Side-chain preferences of a nanobody against a bacterial translational repressor

The target is the cytotoxic translational repressor of a bacterial toxin-antitoxin stability system.

Target sequence: MSYEVKIKKKVARRLKKLPVNVQKLLFLLIEDLKADGPIQKSWSNFSPLGDDIFHCHLNYRYVACWTHRQGEIEIEVYYVGSREKAPY

Starting nanobody (VHH) binder, numbered sequentially along the chain: QLQLVESGGGLVQAGGSLRLSCTASLRVLVAGWFRQGPGKEREFVASIDLVVDRTYYADSVKGRFTISRDNAKNTLYLQMNSLKSEDTAVYYCAKFMPDSNPELLTDARYVDVWGKGTRVTVSS

Predicted structure:
């Protein structure tokens, strides 16, 4: 089953300001989300944060957060940034 | 959960070759090999980083060992040539968290997931 991944406008505007290695990791995560859906056990520290809310660590300093409502094909990446400022 | 399963270990004569395989149950971006000889600490052998297309080797194996991947099969390989008795060890497949600092991709403390190990014995 394929999923559609969208990136929240705030995150999309800041993409080029992320370190290049983080940008590459984010794009790989997005491809995994499209192919396998919101459950990403191969990504470090993957865990649900609440109903329909998920996160993983991209590296030691950066995390990504996304939402997915059960039964829908859409996944939204709503945060990519430092672990210290993550909204959880 | 991600699982790593090694295979290909065995008994081989000095000067010979052996190829180890590590099959992952899920895609892995940065992976490598460590080894532990009898009575010794686990030491780094080689790693491969698909995010930046780089490989890293311990000095003791440079020129003799080659790390590679088959991404379609989620399989990591270690080709070991010109084997010496000092290469005798249990070899462990390892998955790292990605990082821009290459020193973290050679350090056992930064391994997320370990395999069970496969024994390699090099006889003289």
């Amino acid at each position: 089953m394929s999923y559609e991944v969208k990136i929240k406008k705030k995150v999309a505007r800041r993409l080029k300001k992320l370190p290049v290695n983080v940008q590459k990791l984010l794009f790989l995560l997005i491809e995994d989300l499209k192919a396998d859906g919101p459950i990403q056990k191969s990504w470090s520290n993957f865990s649900p944060l609440g109903d329909d809310i998920f996160h993983c660590h991209l590296n030691y300093r950066y995390v990504a957060c996304w939402t997915h409502r059960q039964g829908e094909i859409e996944i939204e990446v709503y945060y990519v940034g430092s672990r210290e400022k993550a909204p959880y | 959960q991600l699982q790593l399963v090694e295979s290909g270990g065995g008994l081989v004569q000095a000067g010979g070759s052996l190829r180890l395989s590590c099959t992952a149950s899920l895609r892995v971006l940065v992976a490598g090999w460590f080894r532990q000889g009898p009575g010794k600490e686990r030491e780094f052998v080689a790693s491969i980083d698909l995010v930046v297309d780089r490989t890293y080797y311990a000095d003791s194996v440079k020129g003799r060992f080659t790390i590679s991947r088959d991404n379609a099969k989620n399989t990591l390989y270690l080709q070991m040539n010109s084997l010496k008795s000092e290469d005798t060890a249990v070899y462990y497949c390892a998955k790292f968290m990605p990082d821009s600092n290459p020193e973290l991709l050679t350090d056992a403390r930064y391994v997320d997931v370990w395999g069970k190990g496969t024994r390699v014995t090099v006889s003289s």

Every structure and binding effect described here is predicted by computation rather than measured.

The first variant carries the binder mutation L29F. The starting design, which serves as the baseline, has no reliable placement on the target, so the partners of L29 are unknown. Predicted binding after L29F is worse than that of the baseline. The variant cannot be placed either, leaving the loss unexplained.

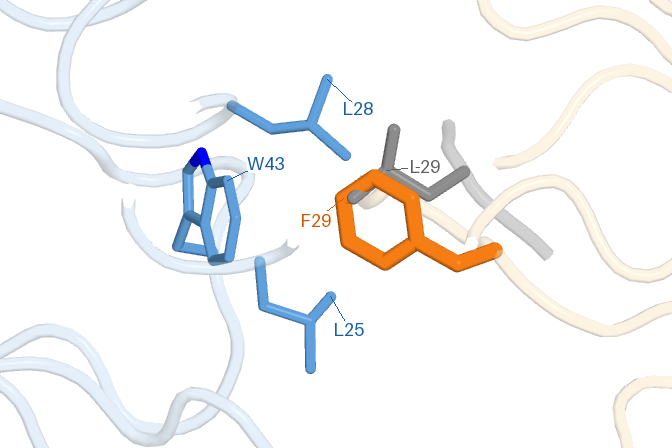
L29F with target L25, L28 and W43, showing the old side chain in gray, the new one in orange and target residues in blue. Here and below, any dashes link polar atoms that lie close in one sampled model; the text goes by what most predictions agree on, which may be fewer bonds.

K95H and M97V together replace two long side chains whose contacts are likewise undefined. Versus the baseline, the pair is predicted to bind worse. No dependable complex emerges, and the two effects cannot be separated.

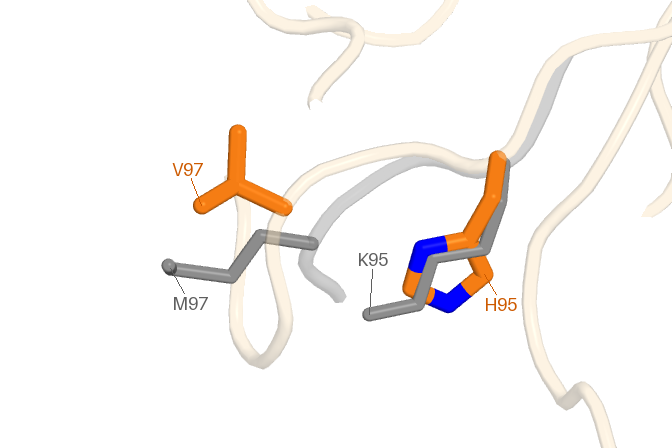
K95H and M97V, with the old binder laid onto the new pose and no target residue close enough to draw.

D99W puts a bulky aromatic ring in place of an aspartate with no assignable partner. We would expect its binding to be weaker than the baseline's. The pose stays uncertain, so either charge or size could be responsible.

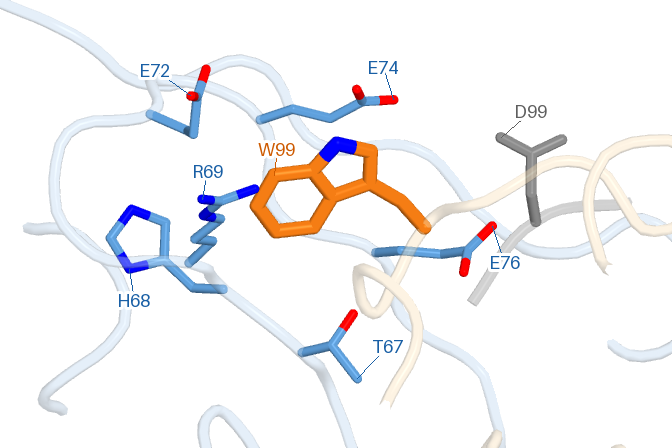
D99W with target residues including H68, R69 and E74, the old binder laid onto the new pose.

R27I exchanges an arginine of unknown contacts for a branched hydrophobic residue. The substitution reduces predicted affinity for the target. A positive charge is lost, but there is no trustworthy structure to show whether it matters.

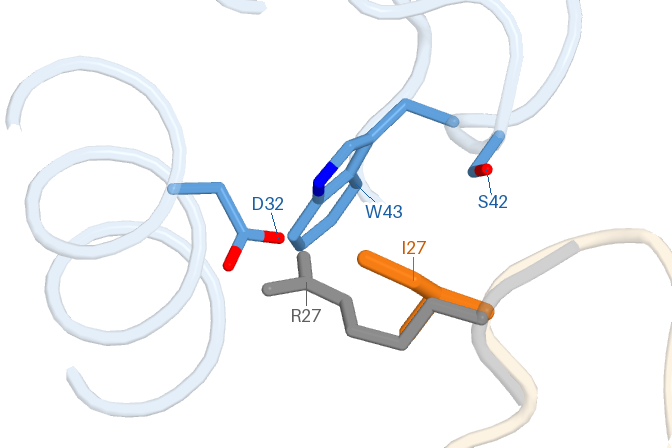
R27I with target D32, S42 and W43, the old binder laid onto the new pose.

V51M lengthens a hydrophobic side chain whose target neighbours are unresolved. Modelled binding after the mutation is worse than the baseline's, again without a settled pose to explain it.

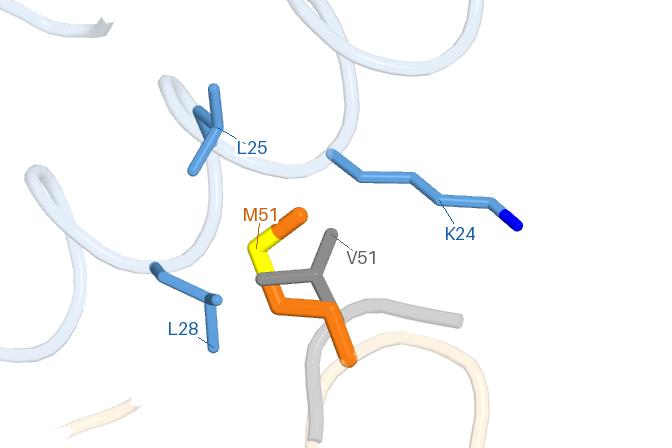
V51M with target K24, L25 and L28.

M97H introduces a polar ring in place of the methionine, which still has no defined partners. Relative to the baseline, it is predicted to bind worse. The contacts of the histidine are equally uncertain.

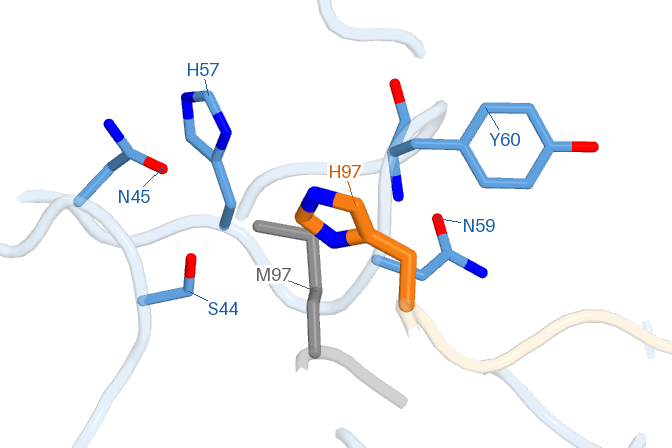
M97H with target S44, N45, H57, N59 and Y60.

S100T and L104F add bulk at two positions with no established contacts. Binding is expected to be weaker than the baseline's. The variant finds no clear placement, and neither mutation can be singled out.

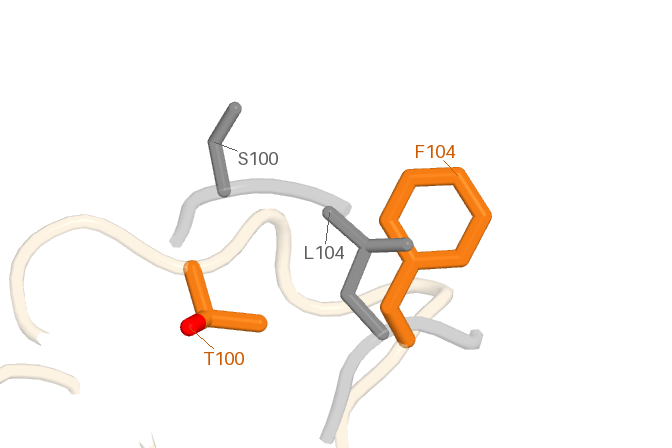
S100T and L104F, with the old binder laid onto the new pose and no target residue within drawing range.

R27K keeps one positive charge while K95D reverses another, and neither original residue has a known partner. Together they lower computed affinity. With the complex unresolved, no structural cause can be given.

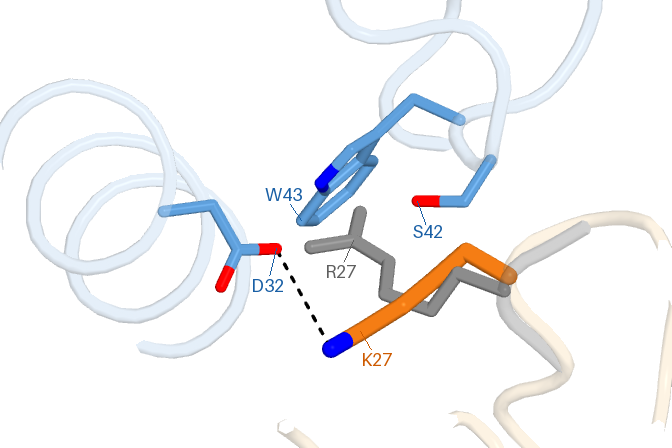
R27K with target D32, S42 and W43, the old binder laid onto the new pose.

D99S revisits the unplaced aspartate with a small, neutral residue. Predicted binding is poorer than the baseline's, and the pose remains unreliable. Since serine and tryptophan both lose ground, the carboxylate itself may be useful, although no contact demonstrates this.

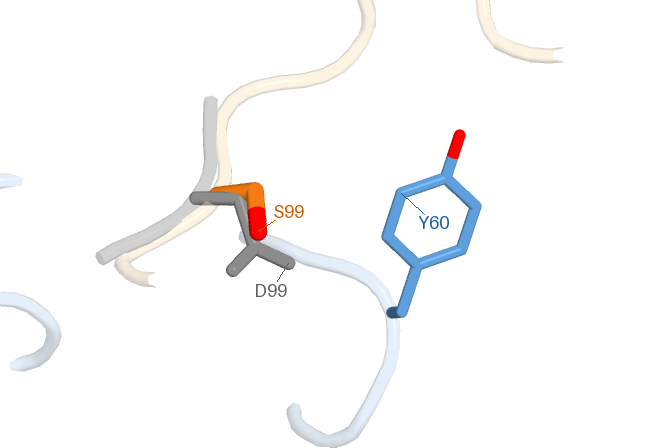
D99S with target Y60.

V51Y substitutes an aromatic ring for the valine, whose surroundings remain undefined. Against the baseline, it is modelled to bind worse. No firm pose results, but this outcome and that of V51M may indicate limited room.

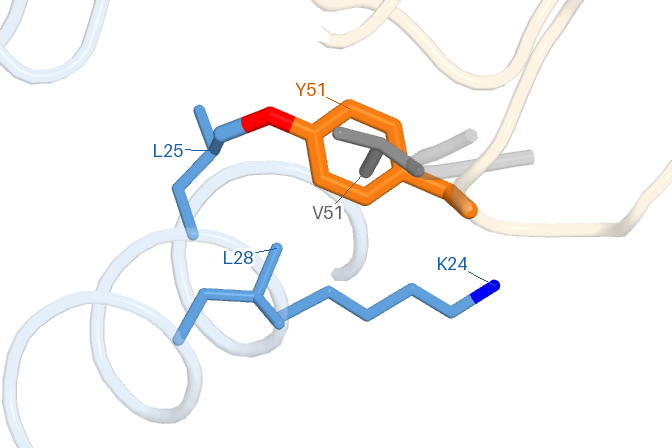
V51Y with target K24, L25 and L28.

V52E places an acid at the neighbouring valine, also without assignable contacts. We would expect this variant to bind more strongly than the baseline. The binder now has a credible pose, in which its E52 forms a salt bridge with K24 on a target helix. This charge pairing plausibly helps fix the orientation, and V52E enters the baseline.

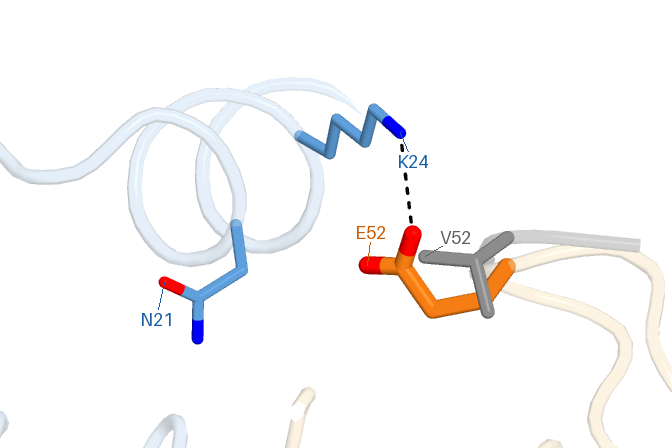
V52E with target N21 and K24.

E52G removes the side chain that pairs with target K24. The substitution greatly reduces predicted affinity, and the binder again lacks a reliable placement. This supports an anchoring role for the glutamate, though the flexibility of glycine may add to the loss. E52 is retained.

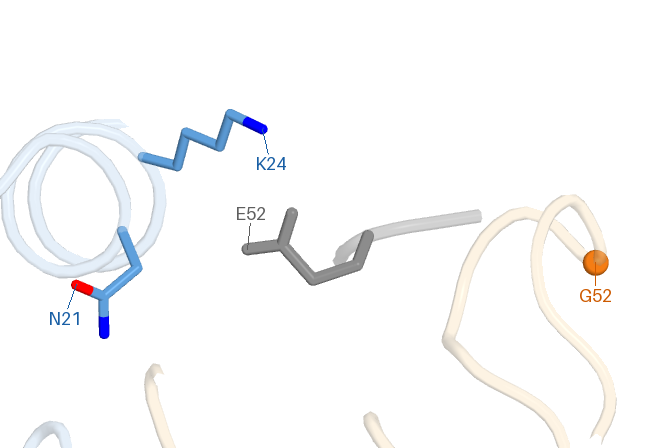
E52G with target N21 and K24, the variant laid onto the earlier design's pose.

D112E lengthens by one methylene an acid that hydrogen bonds to S44 in a target loop. Predicted binding after D112E is far better than that of the baseline. The glutamate bonds to the same serine, so the contacts alone do not explain the gain; its longer reach may allow a less strained geometry. The baseline now carries V52E and D112E.

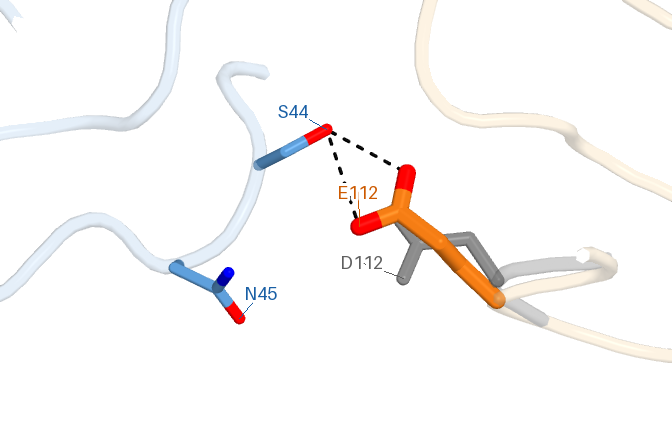
D112E with target S44 and N45.

L29F and P98M alter two hydrophobic contacts: binder L29 rests against target L28 and W43, and binder P98 against target L25. Versus the baseline, the pair is predicted to bind far worse, and the defined pose disappears. Phenylalanine may crowd the site, while losing proline may loosen the binder's long loop. L29F alone is unfavorable in the starting design, but its share of this loss is unknown. Neither mutation is kept.

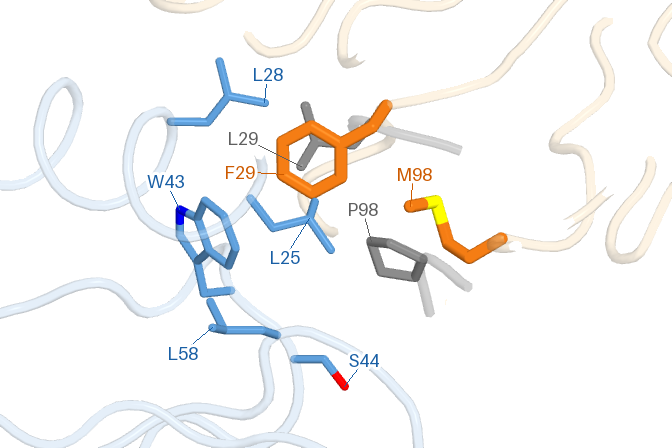
L29F and P98M with target L25, L28, W43, S44 and L58.

M97V, now on its own, shortens a side chain that lies against target strand residues H57 and N59 and loop residues S44 and Y60. Binding is expected to be weaker than the baseline's. Valine reaches only N59, and elsewhere binder L29 loses contact with target L28, and binder L104 with target Y60. The long, flexible methionine probably spans this surface and helps seat the rest of the binder, which would also fit the result for the more rigid histidine. M97 stays.

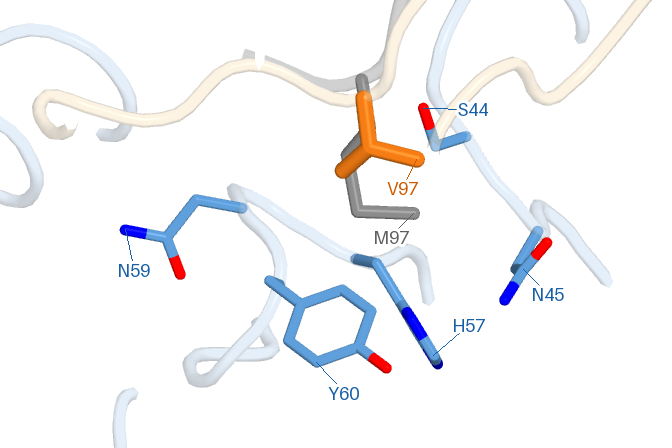
M97V with target S44, N45, H57, N59 and Y60.

L29N and V51I change the leucine that meets target L28 and W43 and the valine that meets target K24 and L25. The substitutions sharply reduce modelled affinity. Binder N29 only grazes W43, whereas I51 keeps the valine's partners and also reaches target L28. Lost hydrophobic packing at position 29 is a plausible cause, but the mutations are not isolated, and other enlargements at position 51 are also unfavorable. The baseline is unchanged.

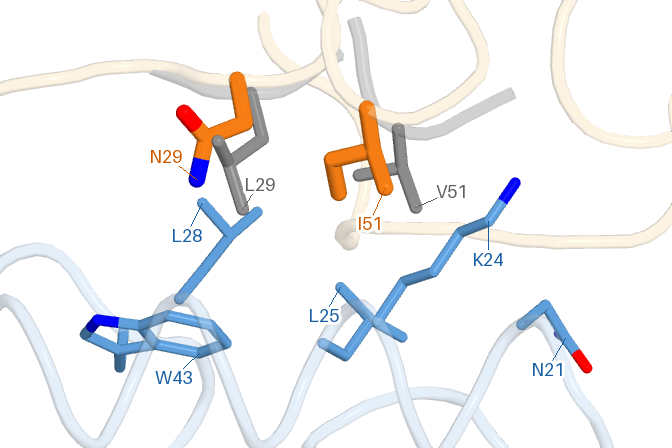
L29N and V51I with target N21, K24, L25, L28 and W43.

S100D and A108P replace a serine that touches target N21 and an alanine with no persistent target contact. Predicted binding after these mutations is better than the baseline's. Binder D100 still touches N21 and gains a salt bridge to target loop residue R61, while P108 makes no lasting contact. The new charge pair is the visible explanation, although proline could contribute by stiffening the binder's loop. Both are carried forward.

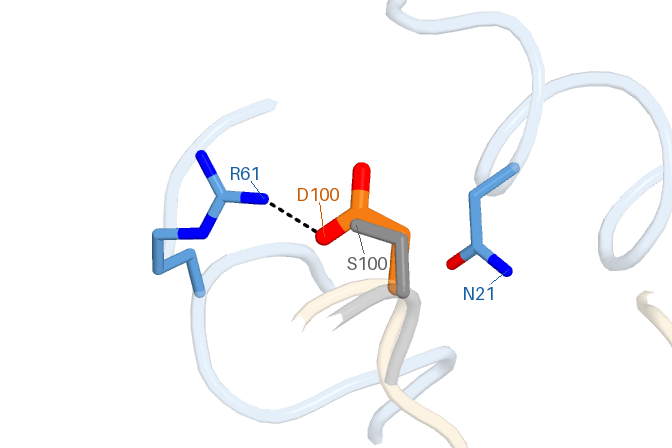
S100D with target N21 and R61.

E52S shortens and neutralizes the glutamate, which in this baseline lies against target N21, hydrogen bonds to it and forms the salt bridge with K24. Compared with the baseline, the variant is predicted to bind far worse. Serine holds no stable contact with the target. Together with the valine and glycine results, this suggests that the position needs reach, negative charge or both, and E52 is kept.

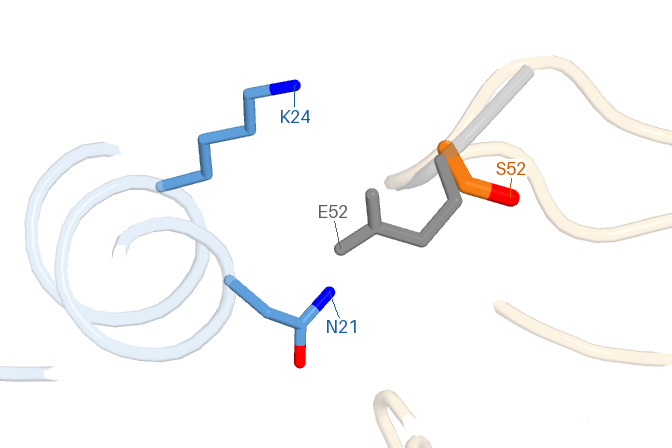
E52S with target N21 and K24.

The best design overall combines V52E, S100D, A108P and D112E. It is predicted to bind far better than the starting design, and its interface is modelled with confidence.

Final sequence: QLQLVESGGGLVQAGGSLRLSCTASLRVLVAGWFRQGPGKEREFVASIDLVEDRTYYADSVKGRFTISRDNAKNTLYLQMNSLKSEDTAVYYCAKFMPDDNPELLTDPRYVEVWGKGTRVTVSS

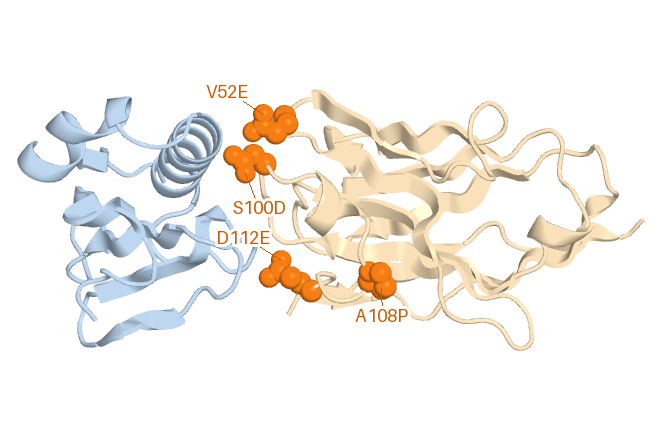
The whole final complex, with the target in pale blue, the binder in pale orange and side chains that differ from the start as orange spheres.

The predictions favor a binder that combines hydrophobic packing with complementary charges. The best-supported preference is glutamate at binder position 52, facing target N21 and K24. Glutamate is also strongly preferred to aspartate at position 112, opposite target S44. Aspartate at position 100 pairs with target R61, though its benefit is seen only alongside A108P. Binder R27 forms a salt bridge with target helix residue D32 in the final model, which may explain the result for R27I.

For packing, the predictions favor leucine at binder position 29 against target L28 and W43, valine at 51 against K24 and L25, proline at 98 against L25, and methionine at 97 across S44, H57, N59 and Y60. Binder L26, on target K41 and S42, and binder Y110, on target Y60, complete the interface but are never varied. The changes to avoid, on these predictions, are small neutral residues at position 52, shorter or more rigid ones at 97, and probably polar or aromatic ones at 29. More tentatively, because the evidence comes from uncertain poses, they also disfavor bulky residues at 51 and loss of the charges at 27 and 99.